# Mutational analysis of a minibinder against a bacterial pentapeptide repeat protein

The starting design is a 64-residue minibinder that lays two helices across the strands and adjoining loops of a bacterial pentapeptide repeat protein. All structures here are predictions, and all changes in binding are a computational model's assessments of them rather than measurements.

Target: MLKAGGNTGQRQGRETEAKPVFPPLRPMAAEAVEEEEISCVSGEGLAFAEASFDLSEFATVRLSGCKFKNCSFYRTSLVKVLIENCSFAGCRFEGGYWQNVFAEESKFTGCDFNETVFKDTVFRRCLLQYANLNGSVLRQVILDETRLTDSELSECKVQGLQLRAADLTGTNCFKTYFSGTDLTDTEIGGITLSKDFAELRGALITPYQAGGLVKLLGIKVQS

Starting design: MTKEELKAVLRKSIKDLKGVERPLRGAEAKKLLEGDKEIADRIANIYKPIQAVIERIEFLLAEL

The two are predicted to dock like this:
């Protein structure tokens, strides 16, 4: 007897994926750099290079079409932030705190998120290739159509992670435990794991993915 | 009370409330990094209502 169909539990619009709702926002000034708090503002088409936002807080902020090149967000807090069509090339976000952040169609390629706390955060159609998320906490995070290829995702604490059409190809997942995580809609080819695959205990995968994983142990799989 | 006096009260209230919720978020983050998720969740349950109040004040301020 087969279990009930593979579509168990209807994915209801996922209201937790909704973009933040904002009061009317003021325009963000280009001189906002160096402020301890950046709040209730909308940044449109702004560009920053090698600027420091260290230790600041973005609270109730919308960023659209903004470019941050080689900027530092060391220990910056983002609380209720919408990021749309932005680029953070070469940016550092170490020790950050993200709560209720929605990032869409944005580039975080090569960003350093070492030991960042992410809560109630959505990355949709984002690029996190080569990003360093080592030692981070991911609580109620959604990666939707988001690429984390060749990234560092080791020693993370994960709870409520949702992966939808995500790509972890080549990602270092050493000591990141995916118990309770549905990996069936995710590219996981070539990921790095402990020799006993403990990271995947309690995770959900497809038979096809299982075949790919056993190849990492030198086992030949008939296609 | 003038409109400007009311706005000043509301801005002060936001500032004071953020002064309370930010240290709590910092403590929560530290606990999450240490793996103490149960305590972190209890801290979050304390500051999240404060965030909701801040949001309501922000909406009122924007209407004035």
């Amino acid at each position: 007897m087969l279990k009930a169909g593979g579509n168990t539990g209807q994915r209801q619009g996922r209201e937790t994926e909704a973009k933040p709702v904002f009061p009317p926002l003021r325009p963000m000034a280009a001189e906002a750099v160096e402020e301890e708090e950046i709040s209730c503002v909308s940044g449109e088409g702004l560009a920053f290079a090698e600027a420091s936002f260290d230790l600041s807080e973005f609270a109730t902020v919308r960023l659209s079409g903004c470019k941050f090149k080689n900027c530092s967000f060391y220990r910056t807090s983002l609380v209720k932030v919408l990021i749309e069509n932005c680029s953070f090339a070469g940016c550092r976000f170490e020790g950050g705190y993200w709560q209720n952040v929605f990032a869409e169609e944005s580039k975080f390629t090569g960003c350093d998120f070492n030991e960042t706390v992410f809560k109630d955060t959505v990355f949709r159609r984002c690029l996190l290739q080569y990003a360093n998320l080592n030692g981070s906490v991911l609580r109620q995070v959604i990666l939707d159509e988001t690429r984390l290829t060749d990234s560092e995702l080791s020693e993370c604490k994960v709870q409520g992670l949702q992966l939808r059409a995500a790509d972890l190809t080549g990602t270092n997942c050493f000591k990141t435990y995916f118990s309770g995580t549905d990996l069936t809609d995710t590219e996981i080819g070539g990921i790095t794991l402990s020799k006993d695959f403990a990271e995947l205990r309690g995770a959900l995968i497809t038979p096809y993915q299982a075949g790919g994983l056993v190849k990492l142990l030198g086992i030949k799989v008939q296609s | 009370m003038t409109k400007e006096e009311l706005k000043a009260v509301l801005r002060k209230s936001i500032k004071d409330l953020k002064g309370v919720e930010r240290p709590l978020r910092g403590a929560e983050a530290k606990k999450l990094l240490e793996g103490d998720k149960e305590i972190a969740d209890r801290i979050a349950n304390i500051y999240k209502p404060i965030q909701a109040v801040i949001e309501r004040i922000e909406f009122l301020l924007a209407e004035l």

On the binder's first helix, Lys18, Arg22 and Arg25 form salt bridges with an acidic patch made of target Glu37 and Glu57. Further along, the helix covers target Tyr97, Val117, Lys119 and Val137. The second helix runs back from target Arg139, past Gln99 and Lys80, to the loop spanning Val21 to Pro24.

## 1. L32V

Binder Leu32 rests against target Lys119, Val137 and Arg139. With valine there, the variant ranks far lower than the starting design and cannot be placed reliably. The shorter, β-branched side chain probably fails to reach this surface and suits the helix less well.

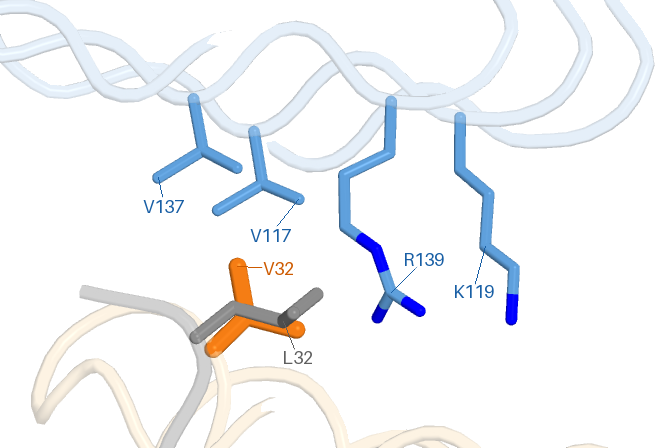
L32V beside target Val117, Lys119, Val137 and Arg139, with the old side chain gray, the new one orange and target residues blue, as in all close-ups. Only one of the repeated predictions is pictured each time, with dashes for its possible hydrogen bonds; some don't hold up in repeat predictions, and the text doesn't count them.

## 2. Y47F

Binder Tyr47 hydrogen-bonds to target Tyr97 and Lys119. The calculation favors phenylalanine, and this variant becomes the running best. The new ring only grazes those residues and Gln99. Binder Glu28 gains packing against target Tyr97, while binder Lys48 loses its salt bridge to target Asp120. Removing the hydroxyl may let Glu28 settle more closely.

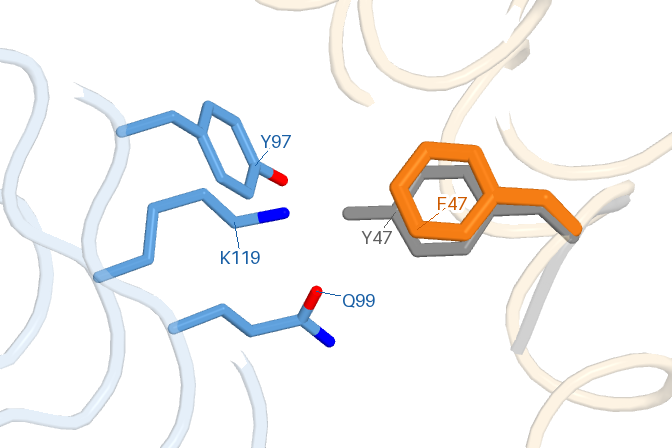
Y47F with target Tyr97, Gln99 and Lys119.

## 3. K18V+R22D+L32I

Binder Lys18 pairs with target Glu37, Arg22 with Glu37 and Glu57, and Leu32 lies on Lys119, Val137 and Arg139. Predicted affinity is far lower than for the running best, and no dependable binding mode emerges. Replacing two positive charges with a neutral and a negative one beside an acidic patch is a plausible cause, although L32I may share the blame.

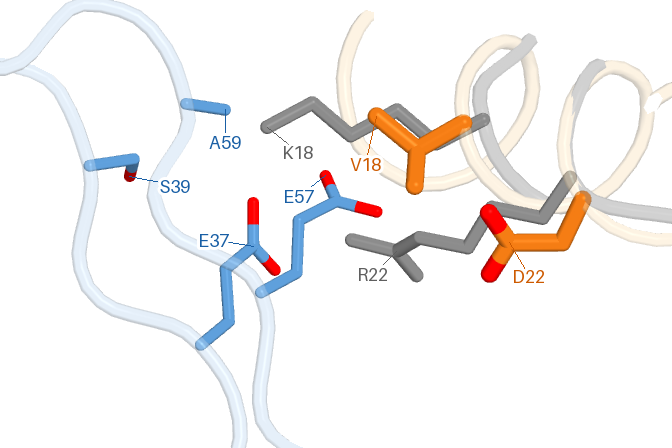
K18V+R22D, laid onto the earlier design's pose, with target Glu37, Ser39, Glu57 and Ala59.

## 4. E58I

Binder Glu58 touches target Cys40 and hydrogen-bonds to Thr60. The variant ranks about level with the running best and is not kept. Isoleucine contacts target Pro23 and Cys40, while binder Leu32 loses touch with target Lys119. New nonpolar contact may offset the lost interactions.

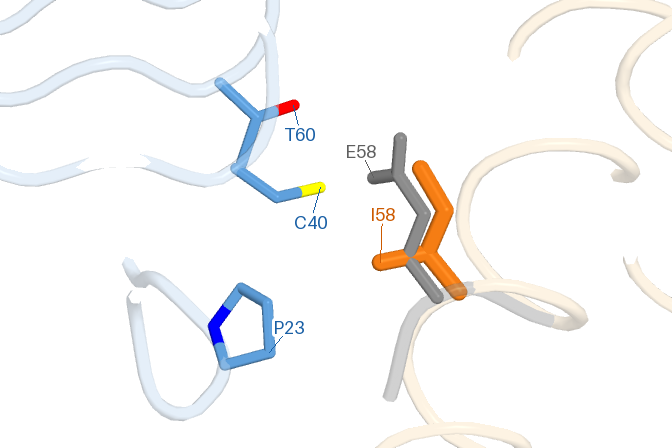
E58I with target Pro23, Cys40 and Thr60.

## 5. E28W+F47L+K48E

Binder Glu28 lies against target Tyr97 and Lys119, forming a hydrogen bond to the first and a salt bridge to the second. Phe47 skims the same area, and Lys48 sits near the like charge of target Lys119. This variant is strongly disfavored by the calculation, and its placement is uncertain. Losing Glu28's interactions could outweigh any relief of repulsion, but the three effects cannot be separated.

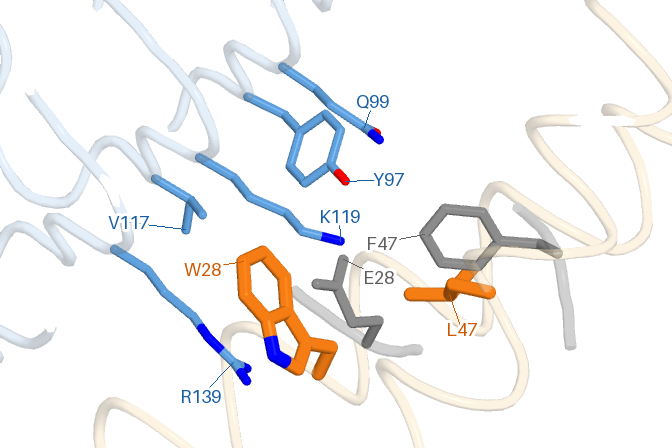
E28W+F47L with target Tyr97, Gln99, Val117, Lys119 and Arg139.

## 6. E34W

Binder Glu34 makes only marginal contact with target Lys157. The tryptophan variant is expected to be a much weaker binder than the running best, and no trustworthy complex is predicted. So slight a contact does not explain so large a loss.

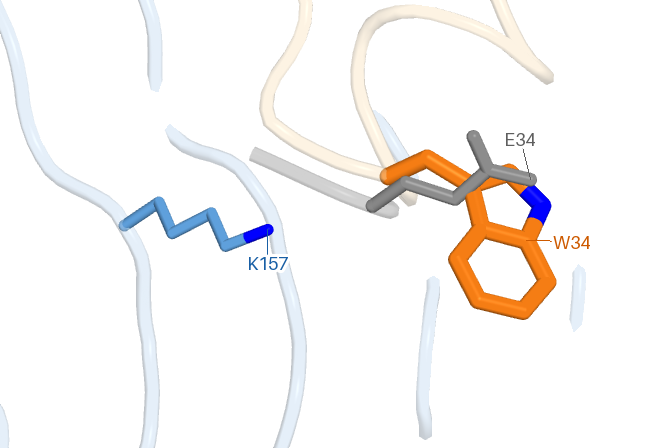
E34W with target Lys157.

## 7. E28W

Here only binder Glu28 changes, giving up its bonds to target Tyr97 and Lys119. The variant is far inferior by the score and lacks a well-defined position on the target. This mutation is therefore enough to cause a large predicted loss, probably because a bulky, neutral ring cannot replace a carboxylate that serves two partners.

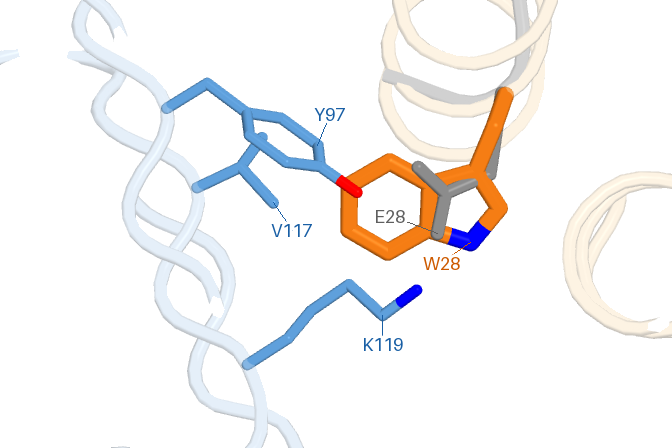
E28W, laid onto the earlier design's pose, with target Tyr97, Val117 and Lys119.

## 8. K37W

Binder Lys37 brushes target Arg139 and Gln159. Predicted affinity is higher with tryptophan, so K37W joins Y47F in the running best. The indole spreads over target Val137, Arg139, Lys157, Val158 and Gln159. It likely buries nonpolar surface, including the stems of the basic side chains, while removing a positive charge from their vicinity.

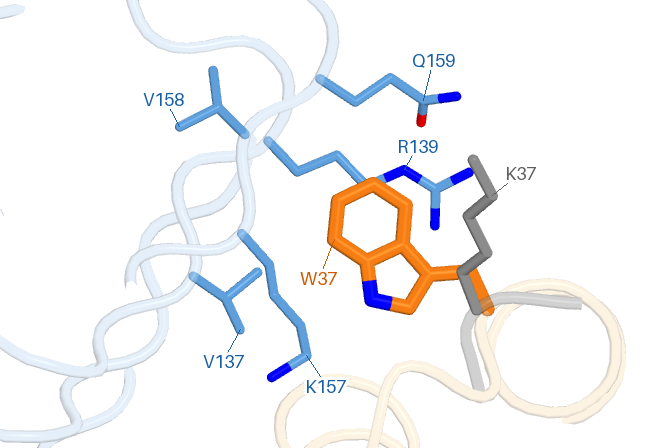
K37W with target Val137, Arg139, Lys157, Val158 and Gln159.

## 9. F59Y

Binder Phe59 leans on target Phe22 and Pro23. Tyrosine leaves the ranking essentially unchanged and is not adopted. It preserves both contacts and adds a hydrogen bond to the Phe22 backbone, which may merely replace one to water.

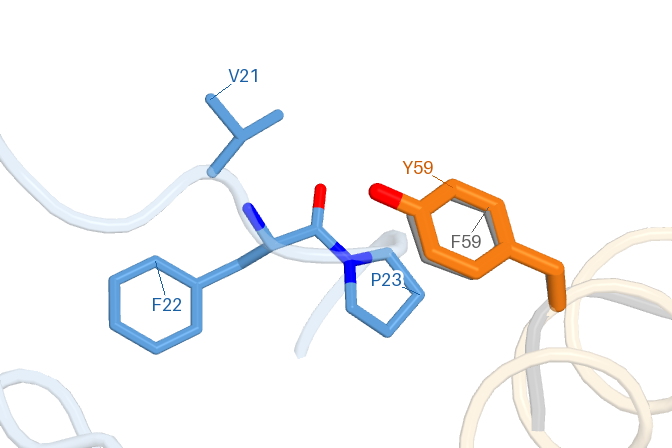
F59Y with target Val21, Phe22 and Pro23.

## 10. Q51S

Binder Gln51 hydrogen-bonds to target Gln99. The serine variant ranks lower than the running best. Serine makes no lasting contact, presumably being too short. Binder Arg25 also trades its salt bridge with target Glu57 for a hydrogen bond to Tyr97, and binder Lys48 is no longer close to target Lys119.

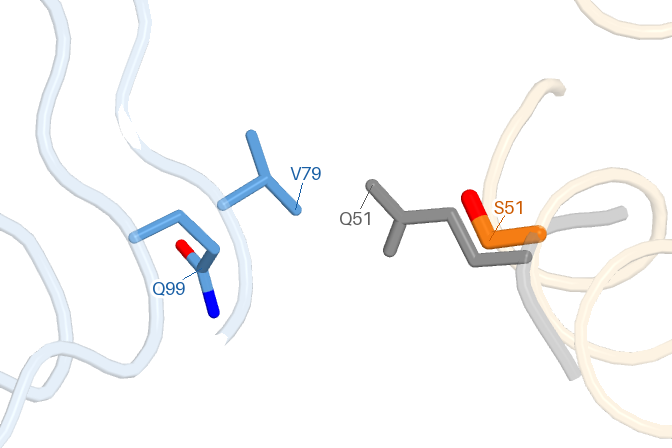
Q51S with target Val79 and Gln99.

## 11. W37F+E38K+F59E

Binder Trp37 covers the patch around target Arg139, Glu38 has no regular partner, and Phe59 meets target Phe22 and Pro23. The calculation finds little to choose between this variant and the running best, which stands. Phe37 keeps all of tryptophan's partners except Val158, Lys38 stays free, and Glu59 just reaches target Pro23. A smaller ring seems adequate at position 37, and one at 59 may be dispensable, though opposing effects could cancel.

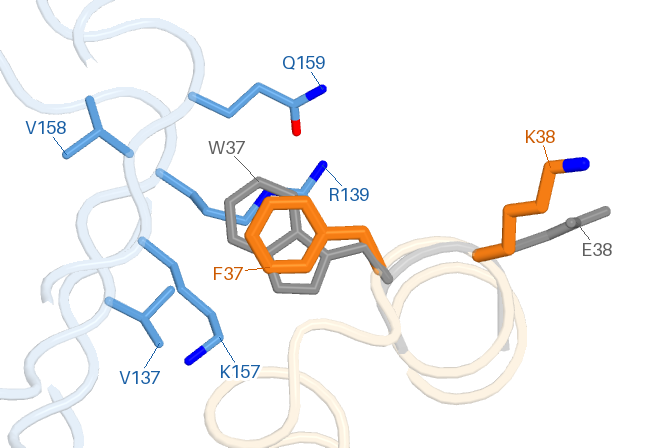
W37F+E38K with target Val137, Arg139, Lys157, Val158 and Gln159.

## 12. R22Y+W37N+Q51E

Binder Arg22 bridges target Glu37 and Glu57, Trp37 covers the Arg139 patch, and Gln51 bonds to Gln99. Together the mutations rank far below the running best. Tyr22 touches and hydrogen-bonds to target Glu57 but supplies no charge, Asn37 scarcely reaches Arg139 and Gln159, and Glu51 finds no stable partner. Binder Arg25 also leaves target Val79. Several sites lose interactions at once, so no single mutation can be blamed.

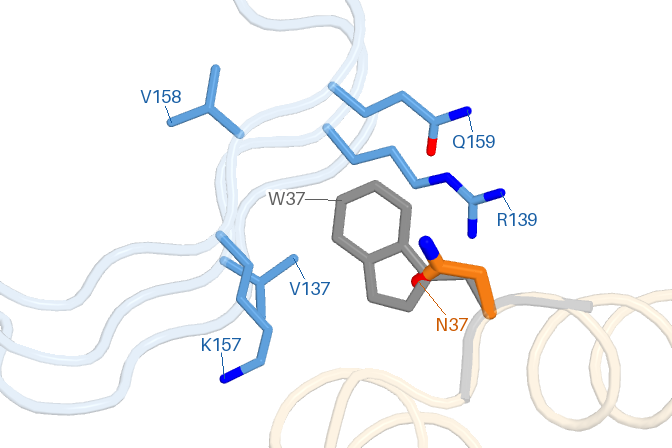
W37N with target Val137, Arg139, Lys157, Val158 and Gln159.

## 13. E28W

Binder Glu28, bonded to target Tyr97 and Lys119, is now replaced in the design carrying Trp37. The variant is expected to bind far more weakly than the running best. This time the modelled complex shows Trp28 against target Gln99 and Lys119, with both polar bonds gone. Binder Leu32 loses contact with target Lys119, and binder Arg22 gains packing on target Glu57. The ring's contacts appear a poor substitute for the carboxylate's.

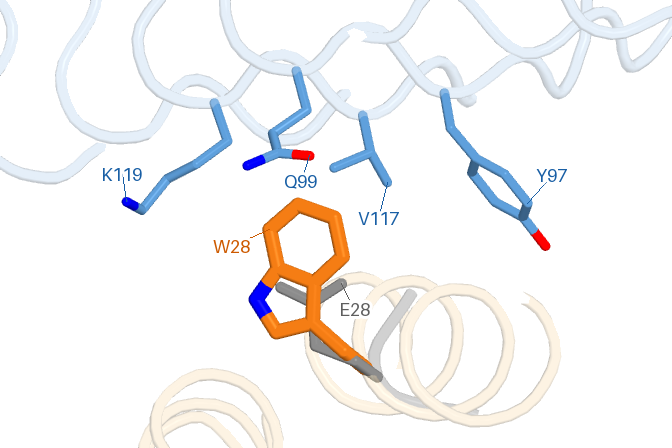
E28W with target Tyr97, Gln99, Val117 and Lys119.

## 14. G26S+I39T+L60F

Binder Gly26, Ile39 and Leu60 make no persistent contact with the target. The variant is superior by the score and becomes the running best. The new residues stay clear of the target too, so contacts do not explain the gain. An effect on the binder's own fold is possible, but no individual mutation can be credited.

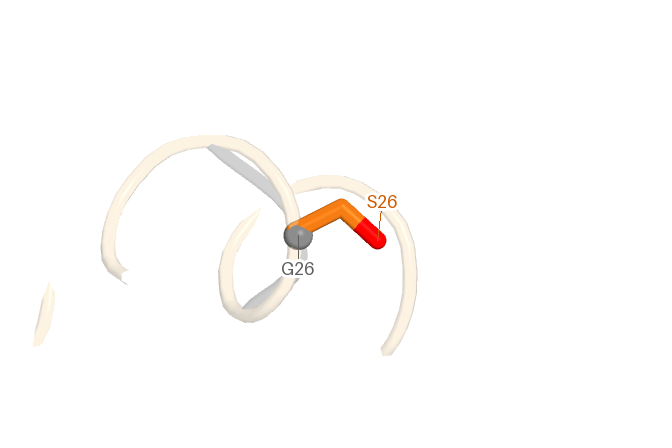
G26S, with no target residue close enough to be drawn.

## 15. E55D

Binder Glu55 forms a salt bridge with target Lys80. Predicted affinity is about the same with aspartate, and the running best is retained. The bridge survives, suggesting that the flexible lysine accommodates either length.

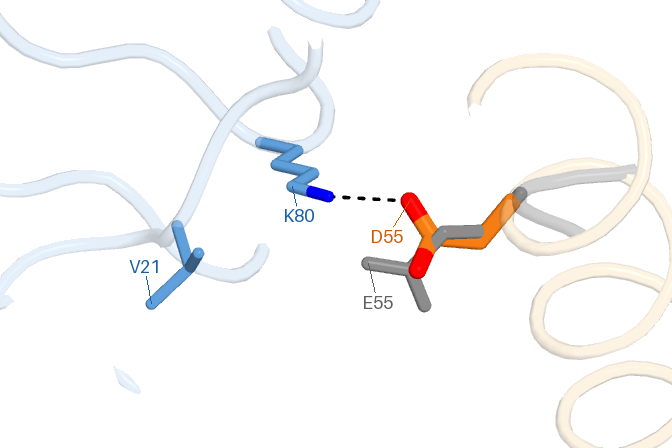
E55D with target Val21 and Lys80.

## The final design and the target's preferences

The best design overall carries G26S+K37W+I39T+Y47F+L60F. It ranks far higher than the starting design, and its interface is predicted with confidence.

Final design: MTKEELKAVLRKSIKDLKGVERPLRSAEAKKLLEGDWETADRIANIFKPIQAVIERIEFFLAEL

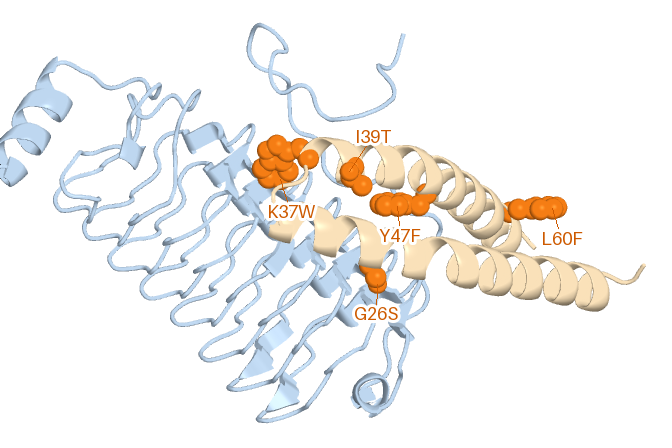
The final complex, with the target pale blue, the binder pale orange and side chains that differ from the start shown as orange spheres.

The predictions favor a binder with a carboxylate at position 28 for target Tyr97 and Lys119, flanked by leucine at 32 and an aromatic ring at 37 over Val137 and Arg139. They prefer phenylalanine to tyrosine at 47, and glutamine to serine at 51, where it reaches target Gln99. Basic residues at binder positions 18, 22 and 25 complement target Glu37 and Glu57, although 18 and 22 change only in combinations and 25 is untested. Binder Leu33 and Asp41, also untested, keep their contacts with target Val117 and Arg139, respectively.

Binder positions 55, 58 and 59 tolerate the substitutions tried. The calculation argues against tryptophan at 28 or 34, shortening the side chain at 32 or 51, and, less conclusively, removing positive charge opposite the acidic patch.